Ranked variants of a minibinder against ribosomal protein uL14

The target is the eukaryotic large ribosomal subunit protein uL14.

Target sequence: MSKAQAVGSNYRVSLGLPVGAVMNSADNSGAKNLYVIAVKGIKGRLNRLPSAGVGDMVMATVKKGKPELRKKVCTGLVVRQRKHWKRKDGVYIYFEDNAGVMCNPKGEVKGNILGPVAKECSDLWPKVATNAGTIV

Starting binder sequence: SDPFVDRFHDLFFQFVRLRRQGRDTRIMYALVVQIFEIAIKPQRSERDKRELDRLLDELEEEINQ

A model of the two together, with the target as the first chain:
């Protein structure tokens, strides 16, 4: 179960990023892409492996990017996904890529967010809303 | 480099491969989450380091079954 689905005020976001997926970096941290290791949420007692969607905080590693960032563990927020989902107004939405930004464990984003961010993500994470130029 | 994180990356990659091959990886995933929650700490106590060693050993055993 992802955090976006646990909010309950939005339609269930279809989860487009399984464990092991690679997503683009949408920040100016120096990371080029991120490898999804795990999805943060209620753990331990569930027998199902989670997938991530927009608005989810993930455990990640930088697969490509600056040497000081590569092969380190970090936290990320999913800001875009290719897999479509339905919003309350009946519109289906999707993005052309899967993308995330690096953050601290509290969801505080270090730099600027490049490109559009799903509103579901910005609704959950105030620092994403602050650092994003475009919210869709 | 961080030797705990280096070992974790290697085992994580093996875990992902086993999942793609259809192995039941639910216990492995639980261990992956526990390892990550310690590995991300900026400062690790001696207890944290012992726990990382134990969890990494346990993950390796699960992978090699």
């Amino acid at each position: 179960m992802s955090k976006a689905q646990a909010v309950g005020s939005n339609y269930r976001v279809s989860l487009g990023l399984p464990v092991g997926a690679v997503m683009n970096s949408a920040d100016n941290s120096g990371a080029k892409n991120l490898y999804v290791i795990a999805v943060k949420g209620i753990k331990g007692r569930l027998n199902r492996l989670p997938s991530a969607g927009v608005g989810d905080m993930v455990m990640a590693t930088v697969k490509k990017g600056k040497p000081e960032l590569r092969k380190k563990v970090c936290t990320g927020l999913v800001v875009r996904q290719r897999k479509h989902w339905k919003r309350k107004d009946g519109v289906y939405i999707y993005f052309e890529d899967n993308a995330g930004v690096m953050c601290n464990p509290k969801g505080e984003v270090k730099g600027n967010i490049l490109g559009p961010v799903a509103k579901e993500c910005s609704d959950l994470w105030p620092k994403v809303a602050t650092n994003a130029g475009t919210i869709v | 480099s961080d030797p705990f994180v280096d070992r974790f990356h290697d085992l994580f990659f093996q875990f992902v491969r086993l999942r793609r091959q259809g192995r039941d990886t639910r216990i492995m995933y639980a261990l992956v989450v526990q390892i990550f929650e310690i590995a991300i700490k900026p400062q690790r106590s001696e207890r944290d380091k012992r726990e990382l060693d134990r969890l990494l050993d346990e993950l390796e055993e699960e992978i090699n079954q």

All structures here are computed models of the binder with its target, and the binding outcomes are predictions, not measurements.

1. The first mutant changes Y to H at position 29, in the binder's second helix. Y29 lies against target V19, A38, L49 and P50 and hydrogen-bonds to the backbone of V39. The mutant scores below the starting design, which remains the running best. The model cannot place it reliably, but histidine is probably too short to reproduce both the packing and the hydrogen bond.

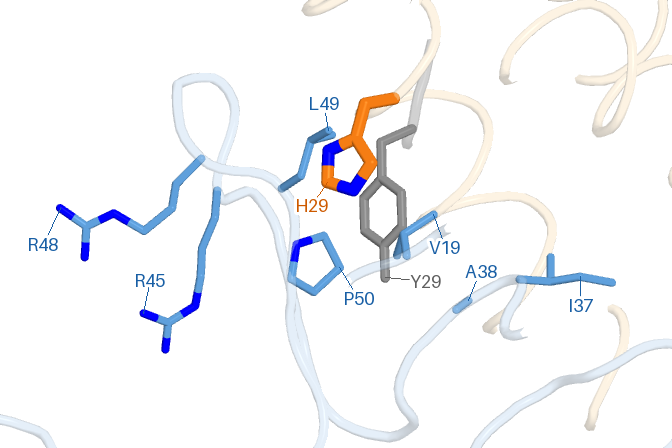
Y to H at position 29, with the old side chain gray, the new one orange and target residues, including V19, A38, L49 and P50, blue. Only one of the repeated predictions is pictured each time, with dashes for its possible hydrogen bonds; some don't hold up in repeat predictions, and the text doesn't count them.

2. The same tyrosine, with its nonpolar contacts and backbone hydrogen bond, is replaced in Y to K at position 29. This is predicted to diminish binding greatly. No dependable pose emerges; a flexible, charged chain is presumably a poor substitute for a ring among nonpolar neighbors.

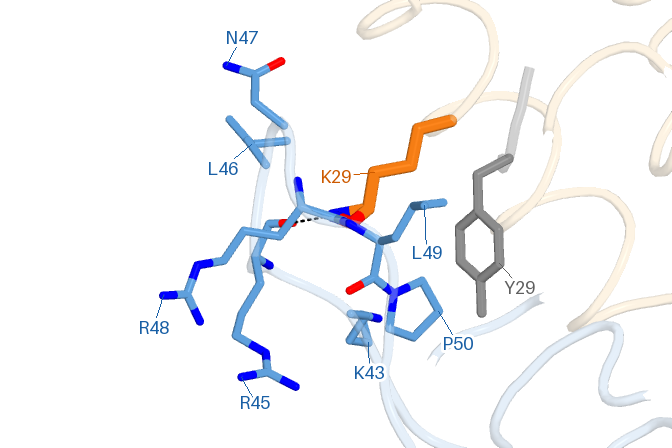
Y to K at position 29, with target residues including K43, R45, R48 and L49.

3. Further along the second helix, F to I at position 36 alters a residue that rests on target I37, M59, V73 and C74. The mutant is expected to be a much weaker binder. Its placement is uncertain, but the smaller, branched isoleucine likely cannot span this hydrophobic patch.

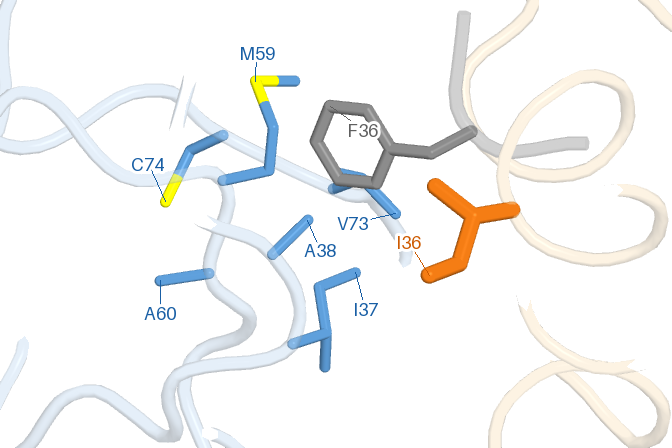
F to I at position 36, beside target I37, M59, V73 and C74.

4. Y to V at position 29 again replaces the ring that meets target V19, A38, L49 and P50. It scores far below the running best, with no trustworthy pose. Histidine costs less than lysine or valine, which suggests that this site values an aromatic ring and that hydrophobicity alone is insufficient.

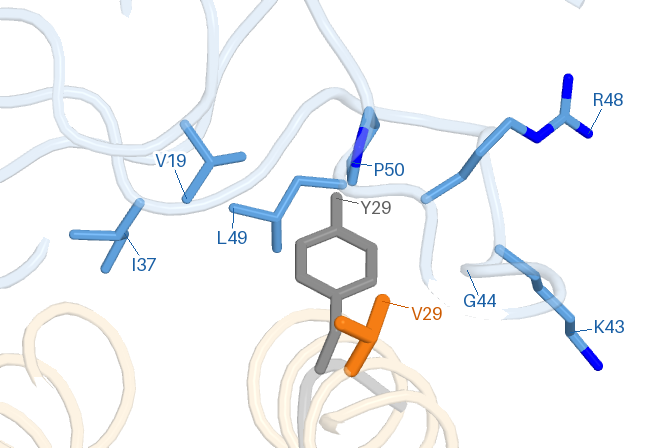
Y to V at position 29, with target residues including V19, L49 and P50.

5. In the second helix, A to G at position 39 removes a methyl group that only grazes target V73. The prediction is a weaker binder, and its position on the target is unresolved. So small a contact explains little; glycine may instead loosen the helix that carries binder F36 and I40.

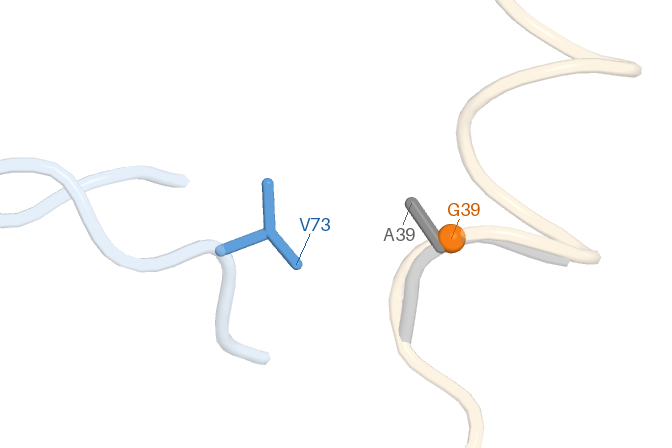
A to G at position 39, laid onto the earlier design's pose near target V73.

6. T to V at position 25 falls in the loop between the first two helices, where threonine brushes target L49. The mutation is predicted to boost binding and is carried into the new running best. V25 packs against L49, probably because swapping a hydroxyl for a methyl suits the leucine. Elsewhere, binder E37 gains a salt bridge to target K40, and binder H9 loses contact with target K71.

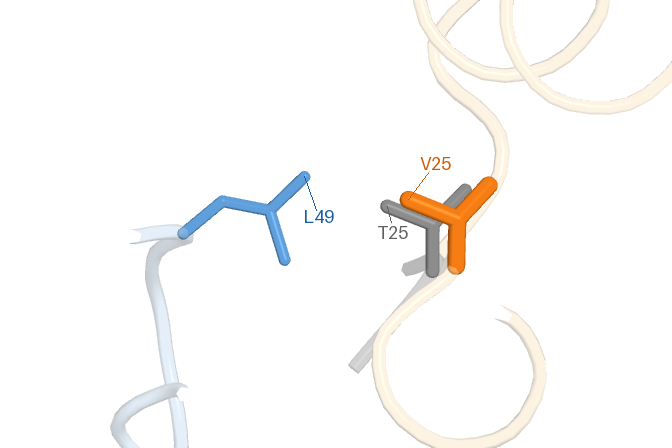
T to V at position 25, next to target L49.

7. With binder V25 in place, F to I at position 36 again replaces the ring covering the patch around target M59, V73 and C74. The mutant scores far below the running best and cannot be placed with confidence. The loop mutation apparently does nothing to relieve the need for a broad side chain here.

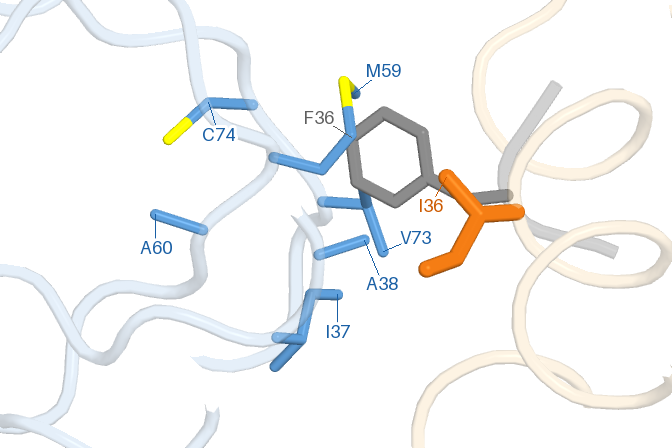
F to I at position 36, with target I37, A38, M59, A60, V73 and C74.

8. V to Y at position 32 changes a second-helix residue in marginal contact with target I37. A much weaker binder is expected. The model settles on no reliable arrangement, but tyrosine may be too bulky for the space that valine occupies.

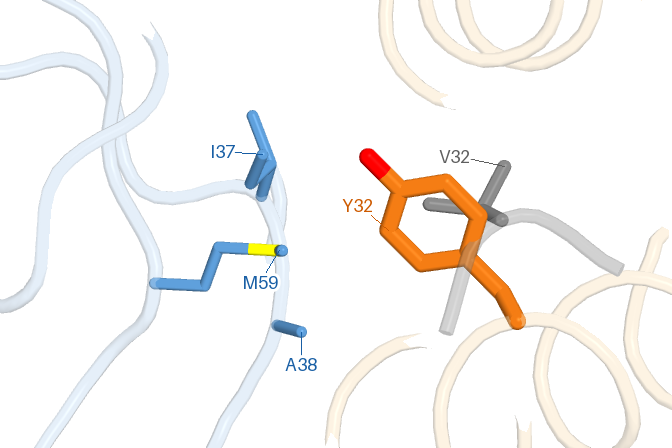
V to Y at position 32, near target I37, A38 and M59.

9. In the first helix, F to H at position 8 replaces a ring that sits against target I37 and, in the starting design, V73. This is predicted to diminish binding sharply. The new contacts are uncertain, though a polar imidazole is plausibly a poor partner for these aliphatic side chains.

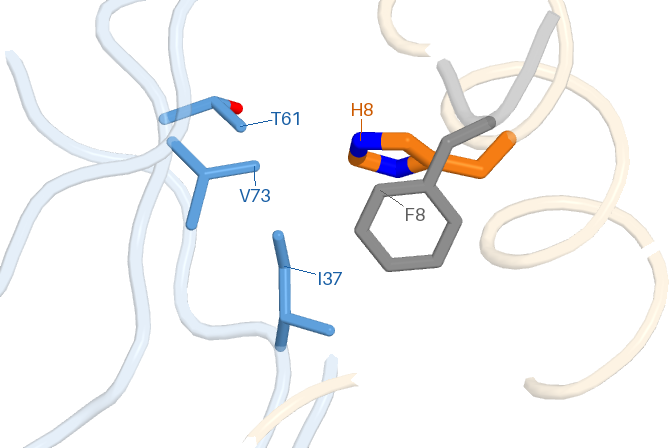
F to H at position 8, with target I37, T61 and V73.

10. V to W at position 33 changes a second-helix residue that leans on target M59. The mutant scores far below the running best and has no convincing pose. The likely difficulty is size, since an indole where valine already makes contact could push the helix off the target.

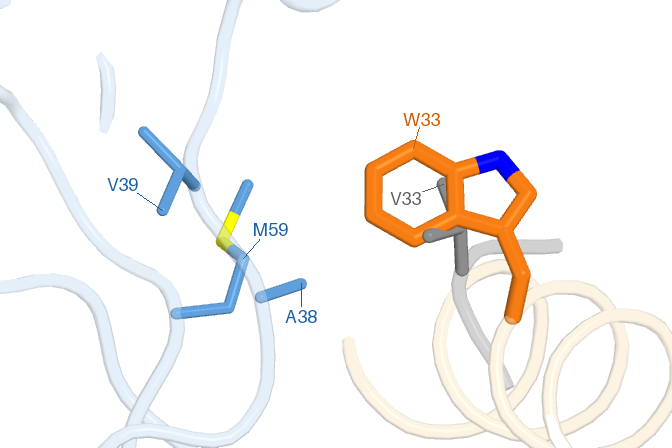
V to W at position 33, beside target A38, V39 and M59.

11. V to F at position 32 returns to the valine that just reaches target I37. This mutant is expected to be a weaker binder. F32 makes no consistent target contact, and binder F13, F36 and E37 lose their interactions with target Y35, I37 and K40, respectively. Both aromatics tried here probably disturb the surrounding packing, with tyrosine's hydroxyl perhaps adding a further penalty.

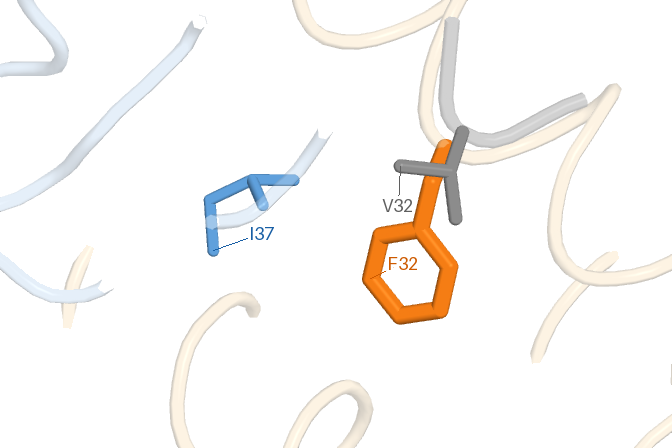
V to F at position 32, near target I37.

12. F to H at position 12 replaces a first-helix ring that packs against target I37. It is predicted to boost binding greatly, and the mutant becomes the running best. H12 contacts target Y35 and I37 and hydrogen-bonds to both Y35 and the I37 backbone. Binder D2 and V5 now reach target K71, and binder H9 meets target Y35, while binder F13, F36 and E37 lose the same interactions as in the previous mutant. The gain most likely comes from keeping a flat ring while satisfying polar groups that phenylalanine cannot.

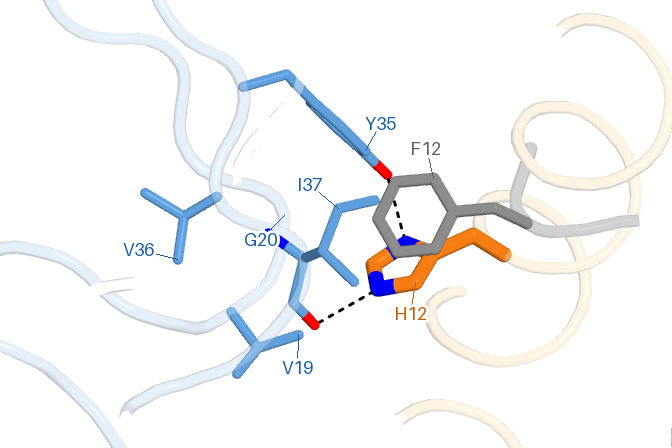
F to H at position 12, with target V19, G20, Y35, V36 and I37.

13. One turn along the helix, V to W at position 16 alters a residue that lightly touches target V19, G20, Y35 and L49. The result scores far below the running best. W16 presses on target G20 and binder V5 gains target V73, but binder H9 loses its packing and hydrogen bond with target T61. Glycine exposes the target's backbone here, so a large ring may have nowhere to go without shifting the helix.

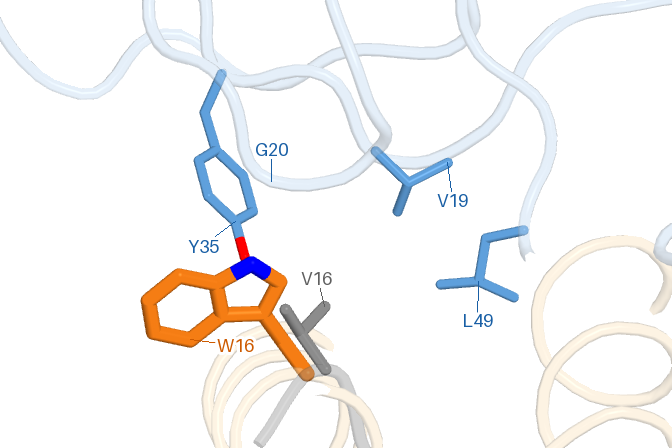
V to W at position 16, among target V19, G20, Y35 and L49.

14. H to M at position 9 replaces a first-helix residue that contacts target Y35, T61 and K63 and hydrogen-bonds to T61. The mutant is expected to be a stronger binder and takes over as the running best. M9 gives up the hydrogen bond and K63, lying instead across target Y35, I37 and T61. Binder F36 regains target I37 and binder V5 moves from target K71 to V73, while binder D2 and A39 slip away from those two residues, respectively. A flexible, nonpolar chain seems to fit well enough to outweigh the lost bond.

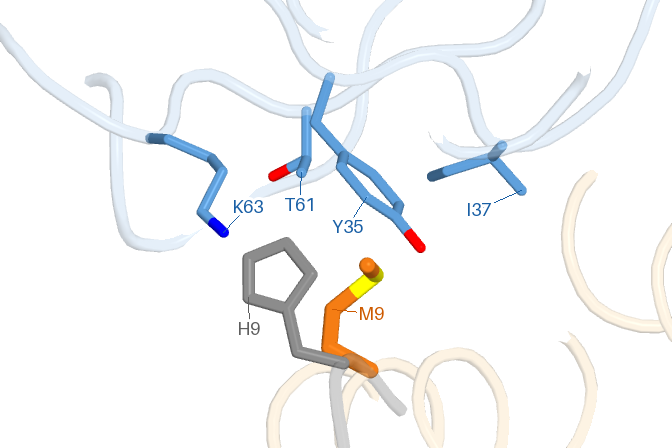
H to M at position 9, with target Y35, I37, T61 and K63.

15. F to V at position 15 changes a first-helix residue resting on target V19 and L49. It scores about level with the running best and is not kept. Valine has no steady target contact, while binder R26 picks up target R45 and binder Y29 picks up target G44. These gains may offset the loss, or the ring may simply contribute little.

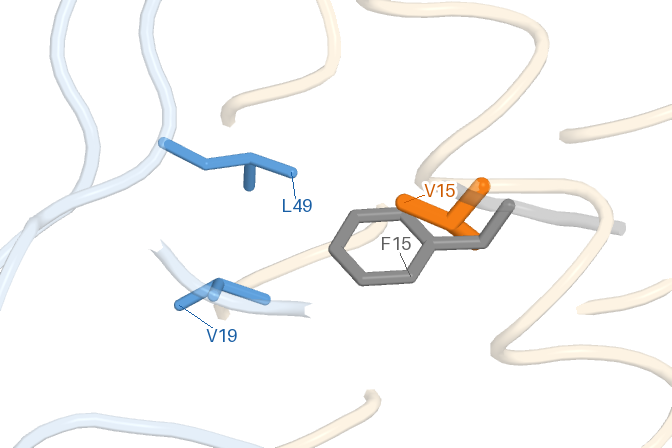
F to V at position 15, beside target V19 and L49.

16. Near the binder's N-terminus, D to Q at position 2 alters a loop residue that skims target K71. Predicted binding is essentially unchanged, so D2 stays. Glutamine touches K71 just as lightly; binder V5 trades target K72 and V73 for K71, and binder A39 regains target V73. The charge at this peripheral position appears to matter little.

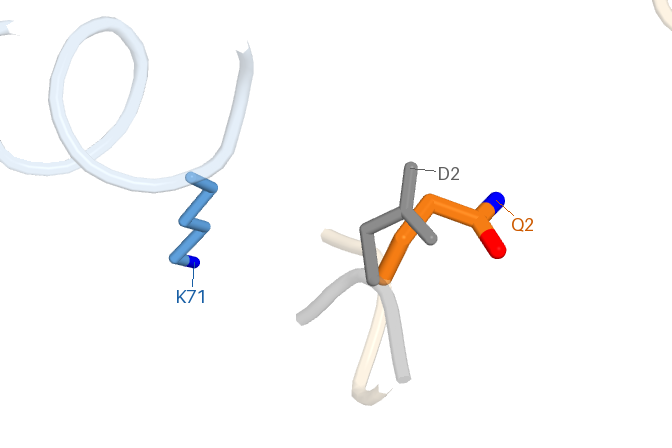
D to Q at position 2, near target K71.

17. V to F at position 16 replaces the valine in glancing contact with target V19, G20 and Y35. The mutation is predicted to diminish binding severely. F16 lies against target G20, binder F15 loses target V19, and binder V33 gains target M59. As with tryptophan, the ring probably needs more room than this close approach allows.

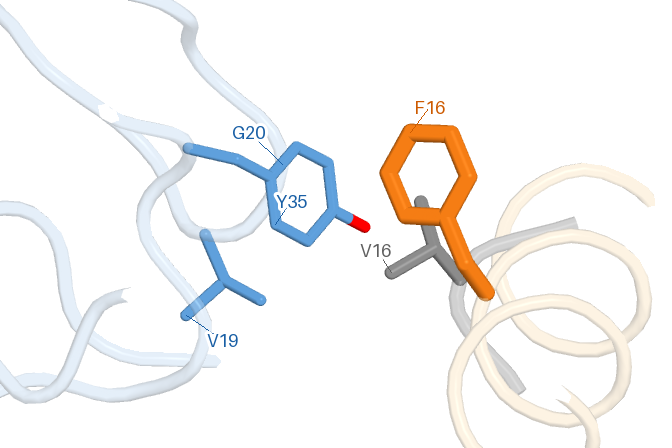
V to F at position 16, with target V19, G20 and Y35.

18. Late in the first helix, R to G at position 19 removes a side chain that lies along target R48 and L49. The mutant scores above the running best and replaces it. G19 hardly reaches L49, but binder D24 now packs against target L46, and binder R26 against target G44 and R45; binder V5 loses target K72. Removing a bulky positive residue may let this basic target loop settle closer, although size, charge and backbone flexibility cannot be separated here.

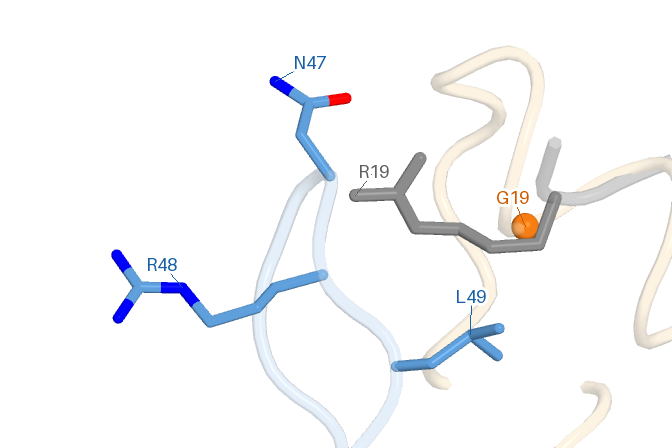
R to G at position 19, beside target N47, R48 and L49.

The best design overall combines T to V at position 25, F to H at position 12, H to M at position 9 and R to G at position 19. It is expected to be a much stronger binder than the starting design, and its interface is modeled with confidence.

Final binder sequence: SDPFVDRFMDLHFQFVRLGRQGRDVRIMYALVVQIFEIAIKPQRSERDKRELDRLLDELEEEINQ

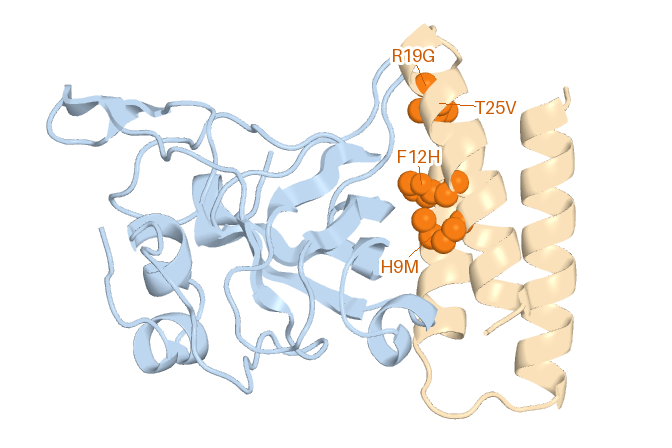
The whole final complex, with the target pale blue, the binder pale orange and the side chains that differ from the start as orange spheres.

For this target, the predictions favor two helices that cover a largely nonpolar surface around target I37 and hydrogen-bond to its exposed strand backbone. On the binder's first helix, they favor phenylalanine at position 8 against target I37, a flexible nonpolar residue such as methionine at 9, and histidine at 12 to bond with target Y35 and the I37 backbone. On the second helix, they favor tyrosine at 29, reaching the backbone of target V39, and phenylalanine at 36, spanning target I37, M59, V73 and C74. Near the target loop from G44 to L49, they prefer a small hydrophobic residue at binder position 25 and glycine over arginine at 19. Binder positions 2 and 15 each tolerate the one substitution tried.

The predictions disfavor replacing the binder's valines at 16, 32 and 33 with aromatics, giving up the large rings at 29 and 36, and placing glycine at 39. They also suggest that a polar ring needs polar partners: exchanging phenylalanine for histidine is strongly favored at position 12, where it finds hydrogen bonds, and strongly disfavored at position 8, where the original contacts are aliphatic.